Target: PilZ domain-containing protein, from Hydrogenovibrio.

Target sequence: MLFNNPSVHTERAARVRGQTVTVDAVLTEISISGVVVISPKRASIGTRVEVFFEIPAKGYFRELSTTGFVEHFHSADNGFLLGIRFEDVPDEIKDYIQDFIDYKERLHQLGKKTHHKPDNS

Starting binder sequence, the first parent sequence: QSEKEKKKIRKLIKKLVSLLSKLFEAYKKGEKDEKLATKISKVVKKLMKITGGDEDKIMIALFQEAIALGVEDMEEIEDFFMVFLKRIKAAQ

Here is the predicted structure of the unmutated complex.
Amino acid sequence: MLFNNPSVHTERAARVRGQTVTVDAVLTEISISGVVVISPKRASIGTRVEVFFEIPAKGYFRELSTTGFVEHFHSADNGFLLGIRFEDVPDEIKDYIQDFIDYKERLHQLGKKTHHKPDNS
Amino acid sequence: QSEKEKKKIRKLIKKLVSLLSKLFEAYKKGEKDEKLATKISKVVKKLMKITGGDEDKIMIALFQEAIALGVEDMEEIEDFFMVFLKRIKAAQ
């Protein structure tokens, strides 16, 4: 769960653009309402940022961007963990994110069956 | 599923993992490889036919083979597989 919506964990490149600087970050969690990234730079709660990332959705790799506000942060071993809540996300972008979440959740559930199911069935 | 069908599925899955890995390597270089994409689509279509459209069976077999081979780029292989599967389903 991320910002009261179903979420998935991932590890993929992202960029975060603030007022004066854009940084390369790692996207580690995504929902239709927001993302968690590991950033090399801290950002205060309430900071408006733009997040750029790529996900496979609806048969193509989709290069997406949306704006949001930093709602959580804390230091981590490899940078700063930022919880970014999206502001007004277009329905098309929500649909792409939902398609990605559905597929990753399905793969996760199938991965559990593969590890806990010794028979071919 | 007969033993003959199980062997055929396993052979096609091994080929699929190899082809997806090659496509990801091309993608990292910024290259498009339409011949490789066509081969992957044909393999996925064959797997869909043999399994009677059982996507979960194909995904489970893909995971088992990728784990057995020690694939390091697992998420990337999954991403590409998802793209091809969705395209084939949308064309139906």
């Amino acid at each position: 769960m991320l910002f009261n919506n179903p979420s998935v964990h991932t590890e993929r490149a992202a960029r975060v653009r603030g007022q004066t600087v854009t940084v390369d970050a790692v996207l580690t969690e995504i929902s239709i309402s927001g993302v968690v990234v590991i950033s090399p730079k801290r950002a205060s709660i309430g900071t408006r940022v733009e997040v750029f990332f790529e996900i496979p959705a609806k048969g193509y790799f989709r290069e997406l961007s949306t704006t949001g506000f930093v709602e959580h942060f804390h230091s981590a071993d490899n940078g700063f963990l930022l919880g970014i809540r999206f502001e007004d996300v277009p329905d098309e972008i929500k649909d792409y994110i939902q398609d990605f979440i559905d597929y990753k959740e399905r793969l996760h559930q199938l991965g559990k069956k593969t590890h806990h199911k010794p028979d071919n069935s | 599923q007969s033993e003959k069908e199980k062997k055929k599925i396993r052979k096609l899955i091994k080929k699929l993992v190899s082809l997806l890995s090659k496509l990801f390597e091309a993608y990292k270089k910024g290259e498009k490889d339409e011949k490789l994409a066509t081969k992957i689509s044909k393999v996925v279509k064959k797997l869909m036919k043999i399994t009677g459209g059982d996507e979960d069976k194909i995904m489970i077999a893909l995971f088992q083979e990728a784990i057995a081979l020690g694939v390091e780029d697992m998420e990337e292989i999954e991403d590409f597989f998802m793209v091809f599967l969705k395209r084939i389903k949308a064309a139906q």

Every structure and every verdict on binding below is computed, a prediction read from a model of the interface and not a laboratory measurement.

## Mutant 1: F80->L with V83->F

This mutant changed two neighbouring positions on helix 4 of the binder, F80->L and V83->F, and it ranked far worse than the parent sequence, which stayed in place. In the parent sequence, the binder's F80 lay against the target's F61, while V83 nestled among P56, G59, Y60 and F61 of the target. The model could not place the mutant reliably, so there are no new contacts to compare. One edit removed an aromatic ring facing F61 and the other put a much bulkier side chain in a filled spot. Either may have done the harm, and the pair cannot be separated.

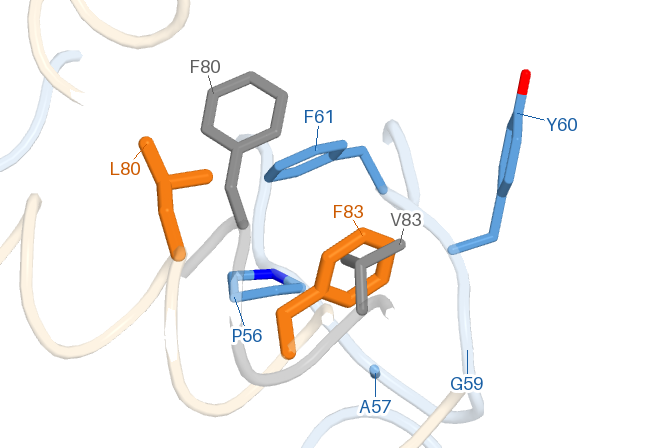
Close-up of the binder's F80->L and V83->F, with the old side chains in gray, the new ones in orange and the target's P56, A57, G59, Y60 and F61 in blue. These views use one predicted model apiece and draw its polar contacts as dashes; the text counts only contacts that most of the models share.

## Mutant 2: E75->D with F81->Y

Here E75->D and F81->Y, both on helix 4, were made together, and the modelled interaction became far weaker; the parent sequence was kept. The binder's E75 had been busy, with hydrogen bonds to the target's T10 and to the backbone of E11, and salt bridges to R12 and K104. D75 kept only the salt bridge to K104. Aspartate carries the same charge on a shorter side chain, which probably explains the lost reach. F81 had made only marginal contact with the target's Y103, and Y81 made none that lasted. The loss at E75 is the more visible one, but F81->Y may have contributed.

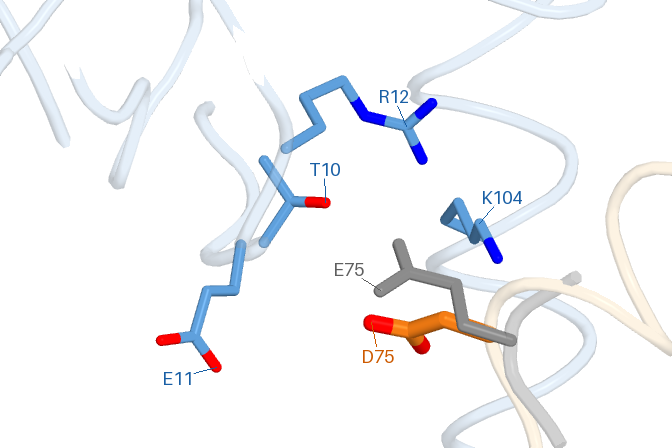
Close-up of the binder's E75->D, with the target's T10, E11, R12 and K104.

## Mutant 3: D79->L

A single edit on helix 4, D79->L, was expected to reduce affinity greatly, so the parent sequence did not change. The binder's D79 had formed salt bridges with the target's R12 and K104 and also touched P56 and F61. L79 gained greasy contacts with P56, F100, Y103 and L107 of the target, but had no charge to offer R12 or K104. Nearby, the binder's E75 lost its hydrogen bond to the backbone of E11, although E76 picked up a salt bridge with R12. The likely reason for the drop is the missing negative charge, which the extra nonpolar contact did not repay.

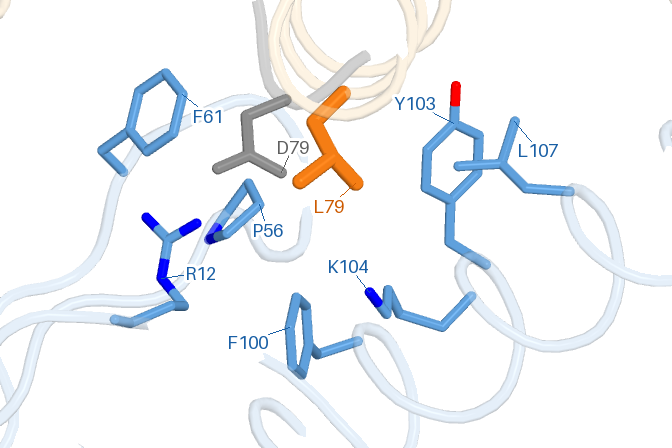
Close-up of the binder's D79->L, with the target's R12, P56, F61, F100, Y103, K104 and L107.

## Mutant 4: E55->Q with D79->M

This mutant paired E55->Q on helix 3 with D79->M on helix 4, and the modelled interface deteriorated badly, leaving the parent sequence as it was. Both edits removed a negative charge from the binder: E55 had paired with the target's R106, and D79 with R12 and K104. No dependable placement came out of the model, so the new side chains cannot be followed. Losing acidic partners for basic target residues is a reasonable explanation, but the result does not show how much each edit cost.

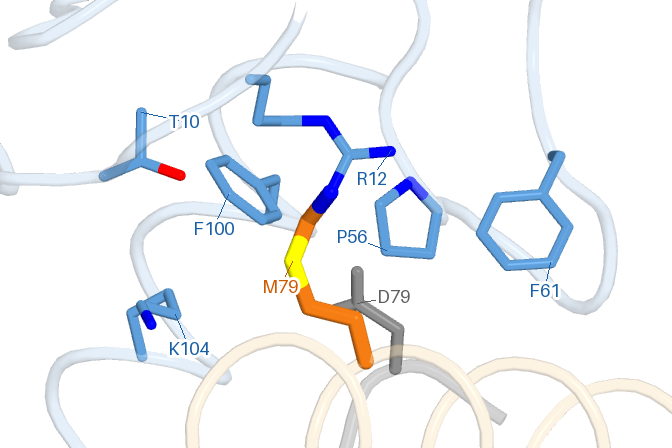
Close-up of the binder's D79->M, with the target's T10, R12, P56, F61, F100 and K104.

## Mutant 5: M59->A with E76->R

With M59->A on helix 3 and E76->R on helix 4, the mutant ranked better and became the new parent sequence. The contacts make this a curious result. The binder's M59 had rested against Y103, R106, L107 and L110 of the target, and A59 kept only a faint touch on L110. E76 had no lasting contact, whereas R76 formed a hydrogen bond to the backbone of E11, despite sitting near the like-charged R12. Two contacts to K104 also went, one from E75 and the salt bridge from D79. The new hydrogen bond may have outweighed the lost methionine contacts, but the edits were not tested apart.

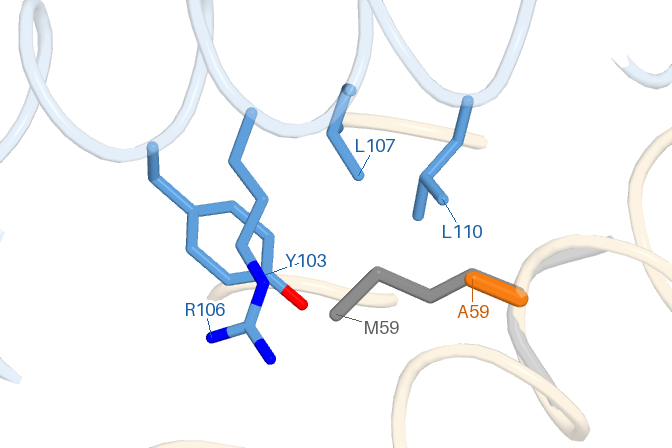
Close-up of the binder's M59->A, with the target's Y103, R106, L107 and L110.

## Mutant 6: A68->N with D79->Q

A68->N on helix 3 and D79->Q on helix 4 were made together, and predicted affinity decreased sharply; the parent sequence from mutant 5 was retained. The binder's A68 had no lasting contact with the target. D79, in this parent, held a salt bridge with R12 and touched P56 and F61. The model gave no trustworthy placement for the mutant. Glutamine is polar but uncharged, so it cannot replace the salt bridge to R12, and that is the likelier source of the loss, though A68->N is not cleared.

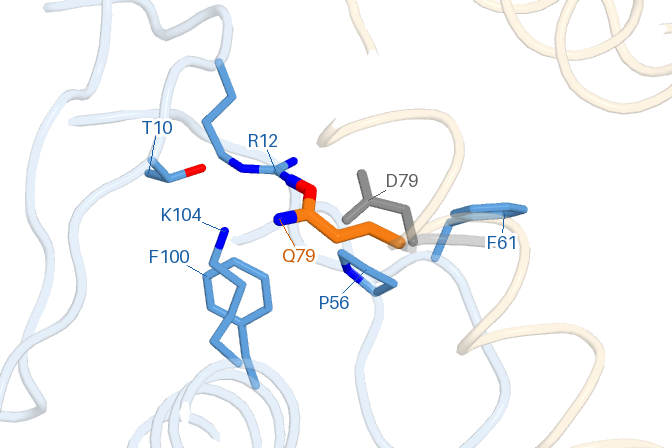
Close-up of the binder's D79->Q, with the target's T10, R12, P56, F61, F100 and K104.

## Mutant 7: A68->S with D79->K

This time A68->S accompanied D79->K, and the mutant ranked far worse than the parent sequence, which was kept once more. The binder's D79 had paired with the target's R12, while A68 had no lasting contact. Again the model offered no reliable placement. D79->K reverses the charge, so a lysine would probably face the arginine it ought to attract with an acid. That fits the result, although the edit at A68 came along with it.

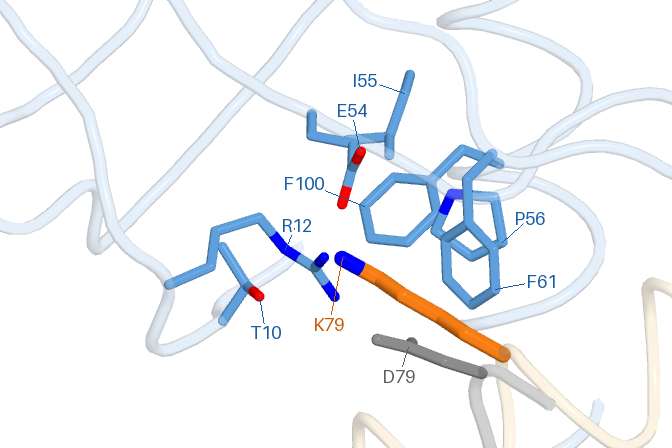
Close-up of the binder's D79->K, with the variant laid onto the earlier design's pose, and the target's T10, R12, E54, I55, P56, F61 and F100.

## Mutant 8: E75->G with F81->I

The helix 4 edits E75->G and F81->I came together, and the modelled interaction was much weaker, so the parent sequence carried on. G75 has no side chain, and every contact the binder's E75 had made was lost: the hydrogen bonds to T10 and the E11 backbone, and the salt bridges to R12 and K104. I81 did gain contact with the target's Y103 and L107. Elsewhere, the binder's Y27 lost its hydrogen bond to E54, and R76 lost its bond to the E11 backbone. Removing a charged, hydrogen-bonding side chain probably mattered most, but F81->I cannot be excluded.

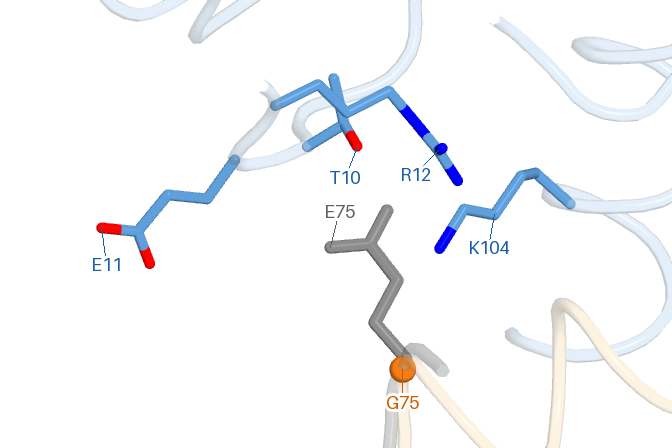
Close-up of the binder's E75->G, with the target's T10, E11, R12 and K104.

## Mutant 9: K86->E

K86->E, a lone charge reversal on helix 4, was expected to enhance affinity, and the mutant became the new parent sequence. On charge alone this looks surprising, because the binder's K86 had formed a salt bridge with the target's D99, and E86 now sits near that same acid. In exchange, E86 made hydrogen bonds to the backbone of K58 and G59 in a target loop. The binder's E78 also gained a backbone hydrogen bond to Y103, and M82 reached D99. The likely reading is that the new hydrogen bonds were worth more than the salt bridge they replaced.

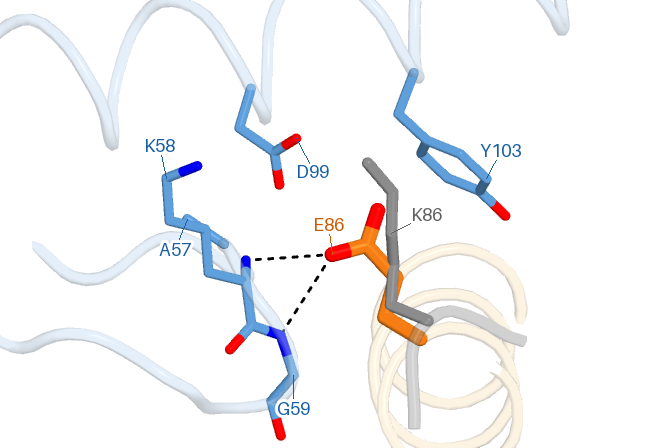
Close-up of the binder's K86->E, with the target's A57, K58, G59, D99 and Y103.

## Mutant 10: L85->V

L85->V, also on helix 4, left the predicted affinity essentially unchanged, and the parent sequence was kept. Neither the leucine nor the valine had a lasting contact with the target. Exchanging one nonpolar side chain for a slightly smaller one, away from the interface, would be expected to matter little.

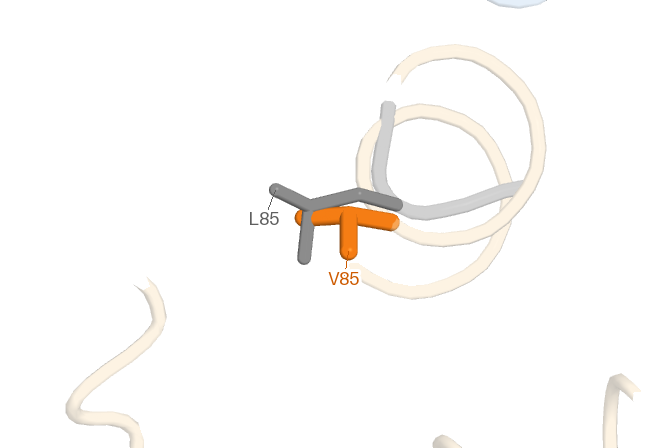
Close-up of the binder's L85->V, with no target residue close enough to be drawn.

## Mutant 11: S18->Q with V83->I

S18->Q on helix 1 and V83->I on helix 4 together ranked about level with the parent sequence, which was not replaced. The binder's position 18 had no lasting contact before or after. At position 83, isoleucine touched the same target residues as valine had: P56, G59, Y60 and F61. The two side chains are both nonpolar and close in size, which probably accounts for the even result.

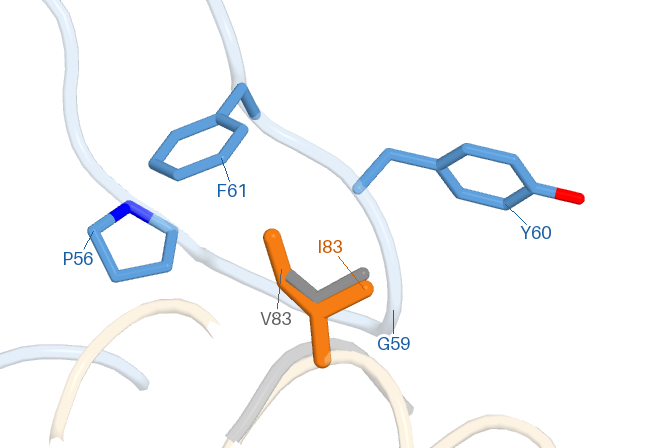
Close-up of the binder's V83->I, with the target's P56, G59, Y60 and F61.

## Mutant 12: R87->H

R87->H, near the end of helix 4, ranked worse, and the parent sequence stood. The binder's R87 had made a hydrogen bond to the backbone of the target's G59 and lain against G59 and Y60. H87 kept only the contact with Y60. Histidine is shorter than arginine, so it probably could not hold on to the loop at G59.

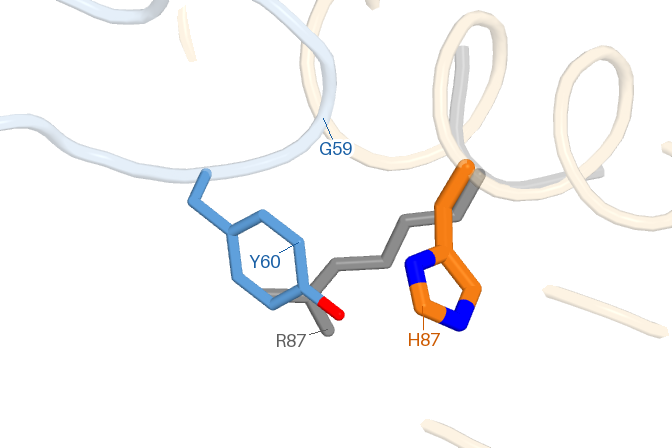
Close-up of the binder's R87->H, with the target's G59 and Y60.

## Mutant 13: E78->H

For E78->H, in the middle of helix 4, the modelled interface deteriorated, and the edit was not carried forward. Much survived: the binder's backbone at position 78 still hydrogen-bonded to the target's Y103, and the side chain still touched L107. The salt bridge between E78 and K104 did not. Since that was the recorded change, the missing negative charge is the likely cause.

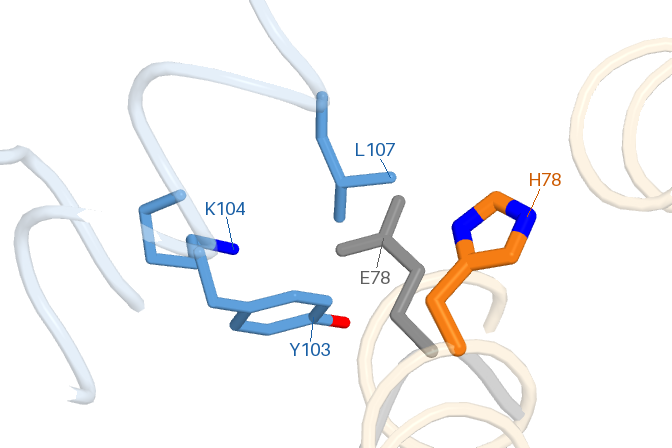
Close-up of the binder's E78->H, with the target's Y103, K104 and L107.

## Mutant 14: R76->N with F81->I

R76->N and F81->I, both on helix 4, brought a large drop in predicted affinity, and the parent sequence was unchanged. N76 lost the hydrogen bond that the binder's R76 had made to the backbone of E11, and I81 had no lasting contact with the target. E78 lost its backbone hydrogen bond to Y103, while M82 moved off D99 and onto F100 and L107. The shorter asparagine probably could not reach E11, but the share owed to F81->I is unknown.

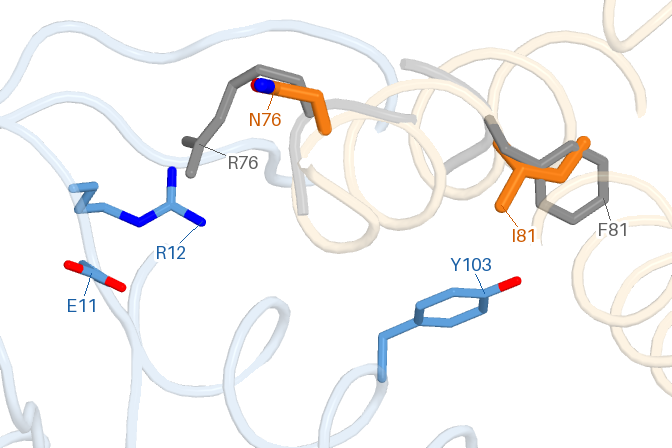
Close-up of the binder's R76->N and F81->I, with the target's E11, R12 and Y103.

## Mutant 15: V44->I with M82->K

V44->I on helix 2 and M82->K on helix 4 together improved the modelled interface, and both edits passed into the new parent sequence. The binder's position 44 had no lasting contact with the target in either form. M82 had touched P56, D99 and Y103; K82 still touched P56 and Y103 and formed a salt bridge with D99. Placing a positive charge beside that acid is the likely source of the gain, though V44->I was never tested alone.

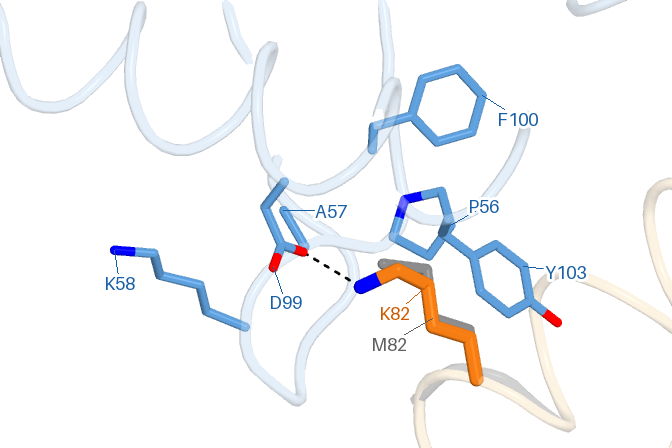
Close-up of the binder's M82->K, with the target's P56, A57, K58, D99, F100 and Y103.

## Mutant 16: S18->Q

S18->Q, made alone on helix 1, produced no real change in rank, so the parent sequence from mutant 15 remained. Neither serine nor glutamine had a lasting contact with the target. Exchanging one uncharged polar side chain for another away from the interface gives little reason to expect a shift.

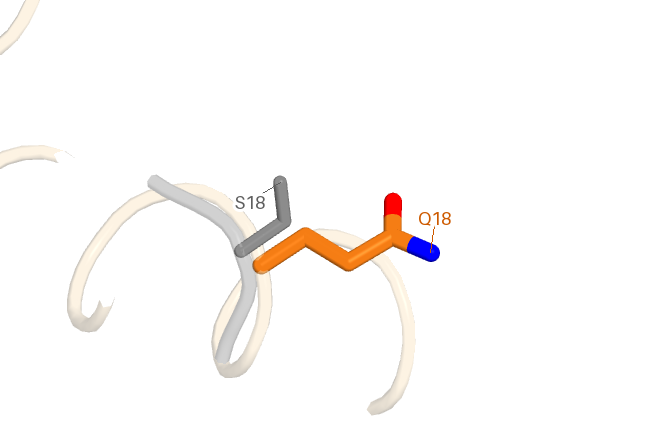
Close-up of the binder's S18->Q, with no target residue close enough to be drawn.

## The final design

The best design overall was therefore mutant 15, which carries M59->A, E76->R, K86->E, V44->I and M82->K. It ranked far better than the starting design, and its modelled interface is a confident one.

Final binder sequence: QSEKEKKKIRKLIKKLVSLLSKLFEAYKKGEKDEKLATKISKVIKKLMKITGGDEDKIAIALFQEAIALGVEDMERIEDFFKVFLERIKAAQ

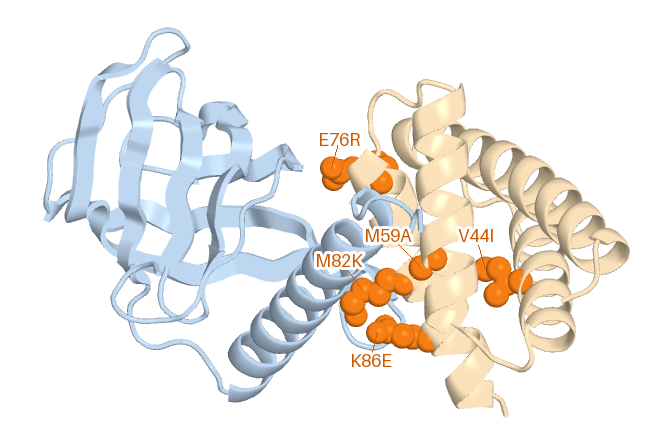
The whole final complex, with the target in pale blue, the binder in pale orange and the side chains that differ from the start as orange spheres.

## What this target wants from a binder

The predictions favor a binder whose helix 4 carries most of the interface, with charges matched to the target residue each one meets. Acids belong opposite the target's basic R12 and K104. Position 79 is the clearest case: leucine, methionine, glutamine and lysine all ranked far worse than aspartate, and leucine did so as a lone edit. Position 78 favors glutamate, which pairs with K104. Position 75 also seems to want glutamate, whose length matters as well as its charge, but both edits there came with a change at F81. On helix 3, E55 and D56 pair with R106 in the final model; E55 was changed only alongside D79, and D56 never was.

The target's backbone is worth reaching too. Glutamate at 86 and arginine at 87 hydrogen-bond to the loop at K58 and G59, and both choices are supported by single edits. Arginine at 76 reaches the backbone of E11 and was favored in company with M59->A. Lysine at 82 suits D99, with the caveat that V44->I came with it.

Near P56, G59, Y60 and F61, position 83 wants a compact nonpolar side chain: valine and isoleucine ranked alike, while phenylalanine appeared only in a failed pair with F80->L. That pairing leaves the value of F80 unproven, though keeping its ring against F61 is the cautious choice. F81 also deserves caution, since every mutant that changed it ranked far worse, always with another edit present.

What to avoid, then, is giving up an acid that faces R12 or K104 in exchange for nonpolar contact, or shortening a side chain that reaches the target's backbone. Positions 18 and 85, which do not touch the target, tolerated the changes tried and offered no gain.